# Mutating a nanobody against Pars_1056

The target is the UPF0282 protein Pars_1056 from Pyrobaculum arsenaticum.

Target sequence: MEILPVGEESLGVRSMCLYVETRDVRILFDAGVSLAPRRFGLPPHPRELERARSVRGEIVRLAQQADIITVSHYHRDHFTPWYPSVYMATDGETYKKVYGGKKVLMKSPADLNWSQRRRHYGLAKALQEAGAKAVYADGGEWRIGGTVIRASPPLWHGPAGSKTGRVIAFAVSDGEERLVFVPDVEGPVEPEPVAFLEEVKPTVVVVGGPPTYLGWELERALQRLTEIIDIGPHTLVLAHHLLRDLAWREKIEAVLQRAEKRGVRVATYAGLLGRKDELLEAMRRDLYAAEPAAAQPAEEGIDEGD

Starting nanobody, numbered sequentially along the chain: QVQLVESGGALVQPGGSLRLSCAASGFTFSEYAMRWYRQAPGKEREWVAGISSYGSYTSYEDSVKGRFTISRDDARNTVYLQMNSLKPEDTAVYYCAAYRYDSSGSYYDYWGQGTQVTVSS

This is the structural model for those sequences.
């Protein structure tokens, strides 16, 4: 199994995009990238804009190689939009390059809030126009040669009842490795993501970590992360929300110590690539402090944000 | 009291090199990004180079890219500008500045008095 990190906060953008290749199938998980339109009272820095364009280019390139593309949920950093966006680095044709002719495993529209329902509707129409083969993946299983792909039932995006809604996780097994992609569970906080992982018994876990910069539910998330370590993967990838915080390592120090004791490697996407973390959103004030910002590009084609 | 003191300005020939230093005191140096500006006679002060408080992000004005290198030594509270392949157009008073942004997007800055660099045959 080959695992290639594509986009994440440690690579300078909002994303969890991951490319996985087995002998039988090539999968692009959550082909999305975005930038926070406002952080610390500041818009994206030119450095962040350049990085978003670079990551989008890689997403497009890898999507063309992929057999299957996932949509775990309907947040803009987890799919490619059908409209131009400066902060998502798209033009009006990008979605066709990403989804054209592809099998798309996507979360069911059940129990979506109003904004997610609109995004689902727009994306479903765009996938049809691109000639994609979209399937609602919740709880499903697919066998492709010696590779098994499994989707979880809906899991909470953070605490139960959260307005952020629900996501699906994906497990991929090729007989040697068992990778589970668990986006945007914010830790996790709820026990159900851990129960799914216990059932799969993964060798590699890629999880959307707690939003330490917001301070929400950290104690519960640390407990869940400890439970995940105790399942015994050889690698735990902590991704996404926690990497919006320069102090993330300090805030999860107990989890890192337990992982060390248990021989579990903890990495970011950048760490998997042998690179230093470049937490550009968390550094936004420092980027502006080092370099005077010229006038920002207009947000053409974006109706408003998140 | 806050002080930024530049040094190392000199008269040099075109193609020559200089290293400017800026010694800081009176504030927590490691919390600030550092910048170099320059001002030629009759012109507005312009940004030349910057380095983040982490030291991992550097940025340069286009006309100095590949010729100038900014660096910092937090143990000595000092920022440097290594200037190579100097041109007459680089003639200016060079200023050191310290910048920090707060959580609201407001910023705080400190400035040095400047050091003269003259590039002439």

Every structure and binding outcome here comes from prediction, not experiment.

Design 1. Tyr54Arg + Arg100Tyr seems to diminish predicted affinity sharply. In the starting nanobody, Tyr54 of CDR2 rests against the target's Leu246 and Met283, while Arg100 of CDR3 only grazes target Ala289. Arginine may be a poor partner for that hydrophobic leucine and methionine, but the mutant has no reliable pose in which to check, and the two mutations are not separated. The starting nanobody remains the parent sequence.

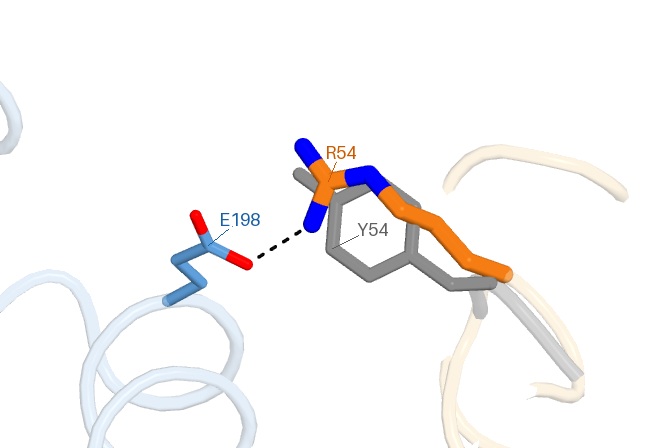
Tyr54Arg near target Glu198, with the parent overlaid on the new pose, the old side chain in gray, the new one in orange and the target in blue. These views use one predicted model apiece and draw its polar contacts as dashes; a bond that most other predictions lack is treated as absent in the text.

Design 2. The affinity of the Arg35Tyr + Gly50Ile + Asp102Trp + Gly105Met variant is estimated to be far lower than the parent's. In the parent, Arg35 hydrogen-bonds to the backbone of target Tyr288 and Ala289, and Gly105 in CDR3 pairs backbone to backbone with target Phe40. Binder Gly50 brushes target Ala290, and binder Asp102 skims target Phe40 and Arg285. Losing arginine's hydrogen bond donors while adding bulk at the other sites could explain why no convincing complex emerges. The mutations are dropped.

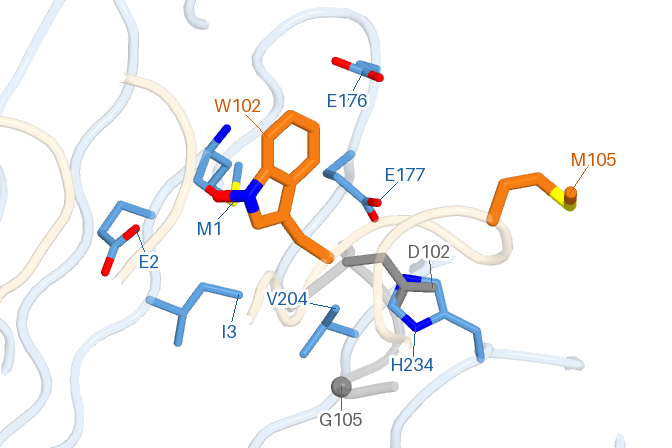
Asp102Trp and Gly105Met, with the parent overlaid on the new pose, among target residues including Met1, Glu176, Val204 and His234.

Design 3. Taken together, Ala33Met + Gly50Phe + Ser53Lys + Tyr101Asp + Ser104Ile appear to disfavor binding heavily in the prediction. The parent's Tyr101 nestles among target Leu42, Arg285, Tyr288 and Ala289, a spot that a short, charged aspartate is unlikely to fill. Binder positions 33 and 50 put large side chains where small ones faced target Ala290. Binder Ser53 gives up the hydroxyl that bonds to target Asp286, while binder Ser104 had only glancing contact with target Phe40 and Gly41. The mutant cannot be placed with confidence, and the parent stays.

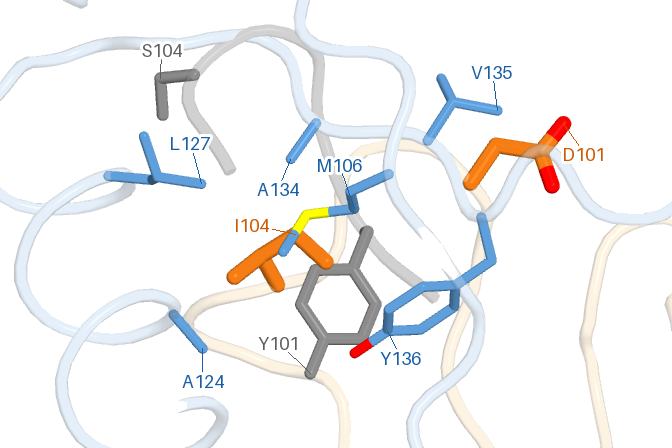
Ser104Ile and Tyr101Asp, with the parent overlaid on the new pose, among target residues including Met106, Leu127 and Tyr136.

Design 4. With Ser53Arg + Tyr54Gly + Arg100Tyr + Ser103Glu + Tyr108Phe, the nanobody is expected to bind more strongly. In CDR2, Arg53 replaces serine's hydrogen bonds to target Asp286 with a salt bridge and packing, although it also approaches the positive charge of target Arg285. Binder Gly54 gives up the tyrosine's contacts with target Leu246 and Met283. In CDR3, Glu103 stays at the fringe of the interface, and Tyr100 and Phe108 make no lasting contact. The salt bridge is a plausible source of the gain, though no mutation is isolated. Since Arg100Tyr is tolerated here, Tyr54Arg looks the likelier problem in design 1. This becomes the parent sequence.

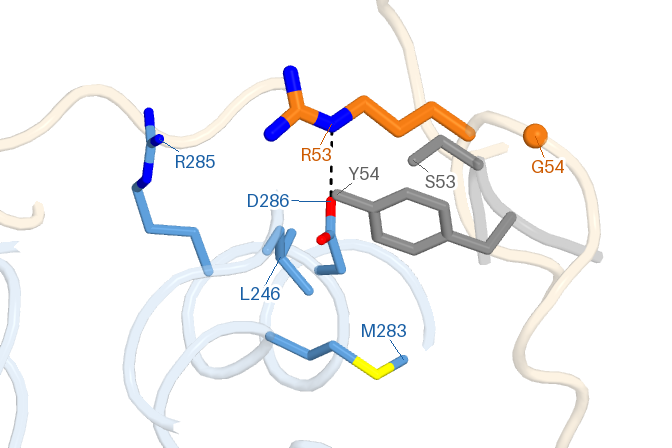
Ser53Arg and Tyr54Gly with target Leu246, Met283, Arg285 and Asp286.

Design 5. Carrying Ala33Asn + Ser106Thr + Phe108Tyr, the modelled complex appears far less stable than the parent's. Ala33 in CDR1 fits against target Ala289 and Ala290, whereas asparagine keeps only Ala289. Binder positions 106 and 108 have no steady contact before or after, so a reasonable inference is that a larger, polar residue at 33 suits this small nonpolar patch poorly. The parent is kept.

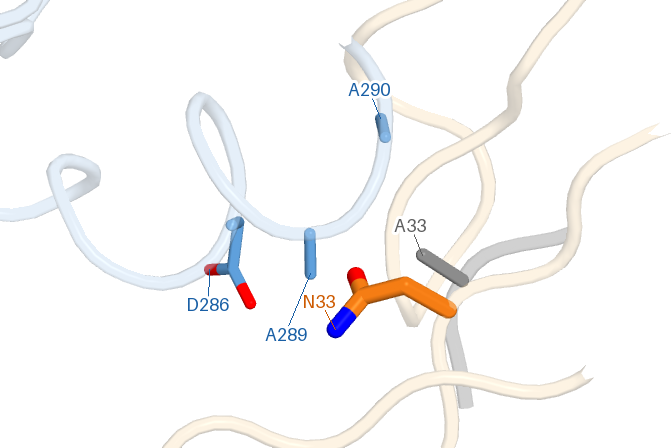
Ala33Asn with target Asp286, Ala289 and Ala290.

Design 6. Glu31Asp + Ser56Thr + Lys65Arg seems to leave predicted affinity intact. All are conservative swaps: binder position 31 stays off the target, and position 56 still grazes target Met283. Framework Arg65 now brings its positive charge near target Arg47, which gains a hydrogen bond from binder Ser59 and loses its packing with binder Tyr57. These shifts may offset one another, and the parent is unchanged.

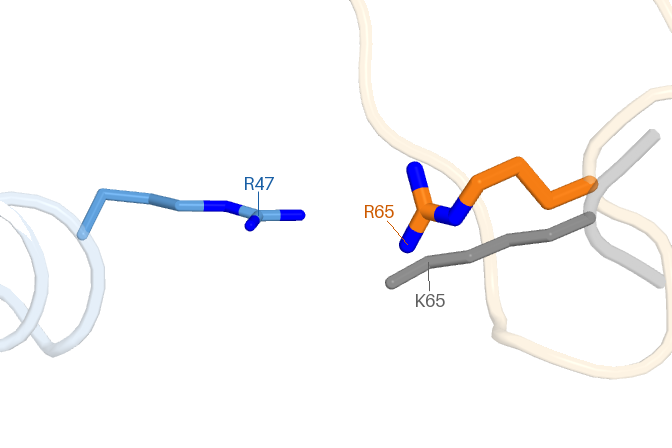
Lys65Arg with target Arg47.

Design 7. The Ser56Thr + Lys65Arg variant's affinity is estimated to be close to the parent's. Target Arg47 again lies near binder Arg65 and bonds to binder Ser59. Elsewhere, binder Glu103 gains a salt bridge to target Arg285, while binder Ala33 slips off target Ala290. The new polar contacts bring no net predicted benefit, so neither mutation is kept.

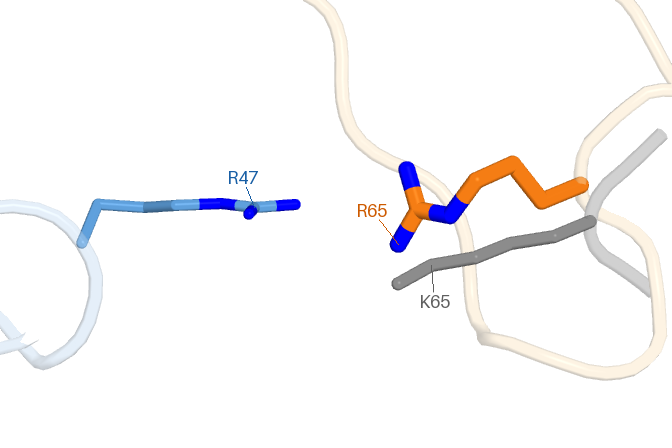
Binder mutation Lys65Arg beside the target's Arg47.

Design 8. As a group, Ala33Gly + Ser56Thr + Glu61Ala + Tyr99Trp appear to favor binding slightly in the model. Binder Gly33 only brushes target Ala289, where alanine had pressed against both it and Ala290. Trp99 in CDR3 leans on target Ala289 as tyrosine did, binder Thr56 still skims target Met283, and framework position 61 remains out of contact. The contacts do not explain the gain, though position 33 seems to accept shrinking better than growth. All four mutations enter the parent sequence.

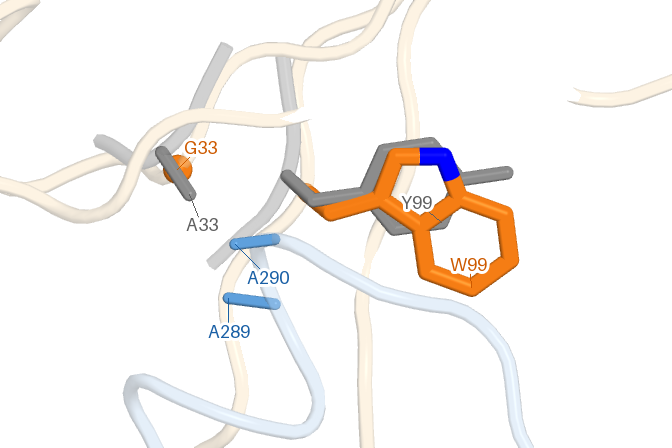
Ala33Gly and Tyr99Trp with target Ala289 and Ala290.

Design 9. If the nanobody takes on Asp62Lys + Phe108Tyr, it is predicted to bind about as strongly. One mutation reverses a framework charge and the other restores a hydroxyl in CDR3, but neither site engages the target before or after. Binder Glu103 gains packing with target Arg285, while binder Arg53 and Ser59 lose theirs with target Asp286 and Glu291, respectively. The parent stands.

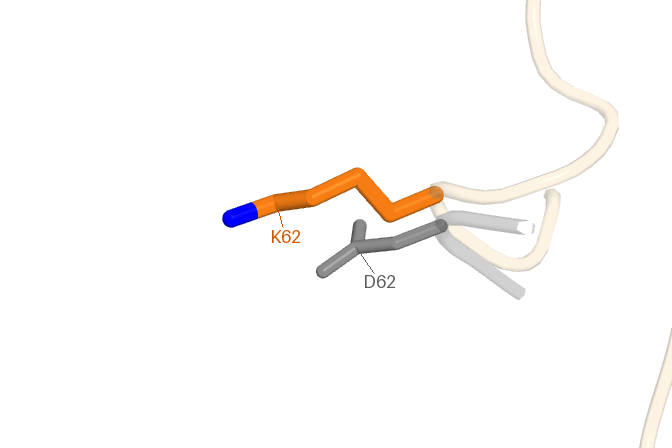
Asp62Lys, with no target residue near enough to draw.

Design 10. With Thr56Ser + Trp99Tyr + Ser106Lys, the computed complex appears about as stable as the parent's. Either aromatic ring at binder position 99 covers target Ala289, which suggests that this small side chain does not need tryptophan's extra area. Binder Ser56 grazes target Met283 as threonine did, and Lys106 in CDR3 finds no steady partner. Binder Tyr57 picks up contact with target Met283 as binder Arg53 loses packing against target Asp286. The parent is retained.

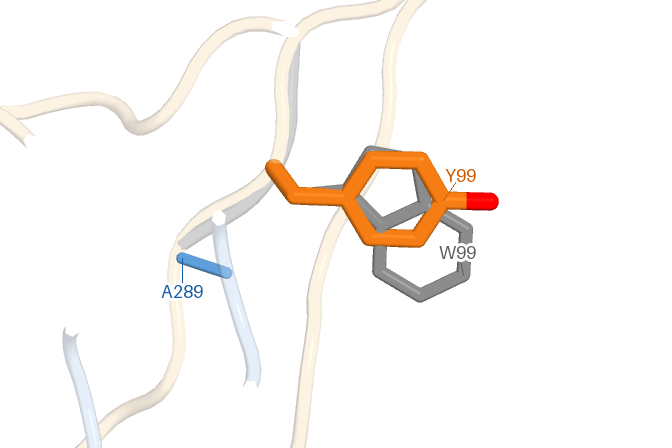
Trp99Tyr with target Ala289.

Design 11. Asp62Arg + Trp99Tyr + Ser106Lys seems to enhance predicted affinity slightly. Binder Tyr99 again takes over tryptophan's contact with target Ala289, and binder Arg53 loses packing with target Asp286 but keeps the salt bridge. Arg62 and Lys106 make the nanobody more positive without forming any lasting contact, so the interface offers no clear cause. This design differs from design 10 at both 56 and 62, so Arg62 cannot take sole credit. It becomes the parent sequence.

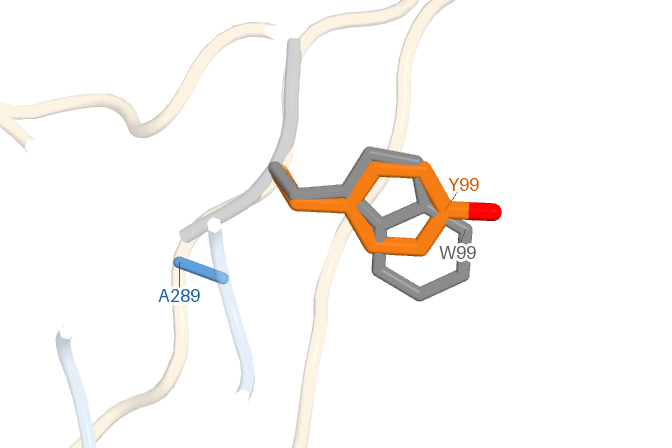
Binder mutation Trp99Tyr beside the target's Ala289.

Design 12. The Phe108Tyr variant's affinity is estimated to be close to that of the parent sequence. Neither ring at this CDR3 position makes steady contact with the target, so the added hydroxyl presumably has little to act on. That also makes it a less likely cause of the drop in design 5. Phe108 stays.

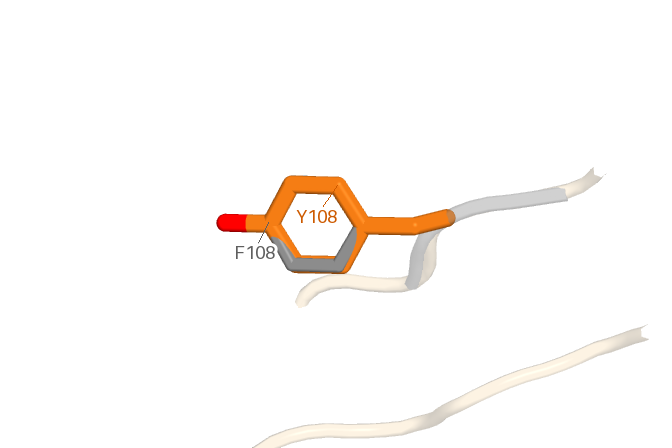
Phe108Tyr, with no target residue near enough to draw.

Design 13. Taken on its own, Arg35Leu appears to disfavor binding in the prediction. Leucine preserves this CDR1 position's packing against target Ala290 and Pro292, but it cannot hydrogen-bond to the backbone of target Tyr288 and Ala289. Nearby, target Pro292 trades contact with binder Trp47 for binder Tyr99, and binder Arg53 regains packing with target Asp286. Nonpolar contact apparently cannot replace arginine's bonds to the backbone, and Arg35 is kept.

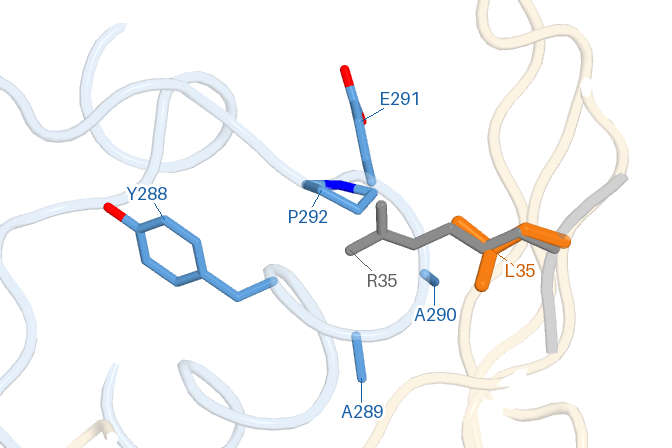
Arg35Leu with target Tyr288, Ala289, Ala290, Glu291 and Pro292.

Design 14. If the nanobody carries Arg35Tyr, it is expected to bind far less strongly. Arginine's backbone hydrogen bonds and its packing against target Ala290 and Pro292 give way to a complex with no dependable pose. Tyrosine can donate a hydrogen bond, but its rigid ring probably cannot follow arginine's path or fit where leucine does. This mutation alone could account for the outcome of design 2. The parent is unchanged.

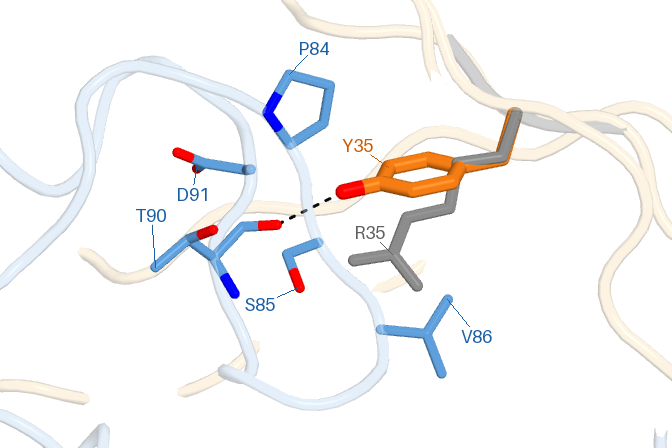
Arg35Tyr, with the parent overlaid on the new pose, near target Pro84, Ser85, Val86, Thr90 and Asp91.

The best overall is design 11, which has a confidently modelled interface and is predicted to bind far better than the starting nanobody. It carries Ala33Gly + Ser53Arg + Tyr54Gly + Ser56Thr + Glu61Ala + Asp62Arg + Arg100Tyr + Ser103Glu + Ser106Lys + Tyr108Phe.

Final sequence: QVQLVESGGALVQPGGSLRLSCAASGFTFSEYGMRWYRQAPGKEREWVAGISRGGTYTSYARSVKGRFTISRDDARNTVYLQMNSLKPEDTAVYYCAAYYYDESGKYFDYWGQGTQVTVSS

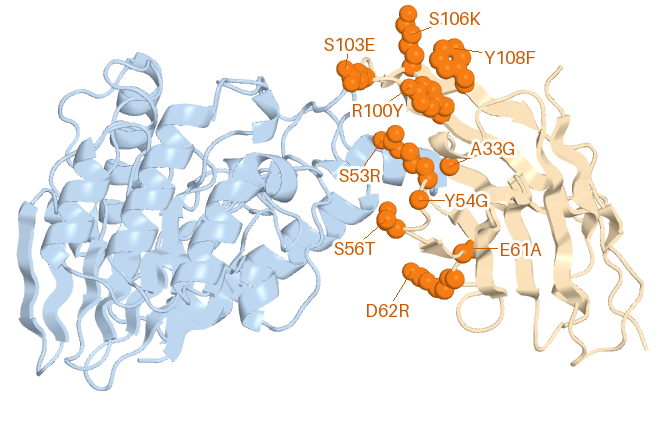
The final complex, with the target in pale blue, the nanobody in pale orange and the side chains that differ from the start as orange spheres.

The predictions favor a binder that holds the target's helical stretch from Arg285 to Ala290 and the loop residues Glu291 and Pro292 just beyond it. The clearest preference is for arginine at binder position 35, where it bonds to the target backbone. The better designs also have a small residue at 33, an aromatic ring at 99, and Arg53 paired with target Asp286 next to a glycine at 54, although that evidence comes from combined mutations.

The rest of the modelled interface is inherited from the start and was not tested residue by residue. Binder Trp47 and Tyr57 supply aromatic packing and hydrogen bonds around target Ala290 and Glu291, while the small, polar Ser52 and Ser59 meet target Asp286 and Glu291. Binder Tyr101 sets its ring between target Leu42 and the helix, and binder Gly105 bonds to the backbone of target Phe40.

The predictions disfavor leucine and especially tyrosine at binder position 35. They also disfavor combinations that enlarge positions 33, 50 or 105, put arginine at 54 or put aspartate at 101. Conservative swaps at 31, 56, 65 and 108 make little predicted difference.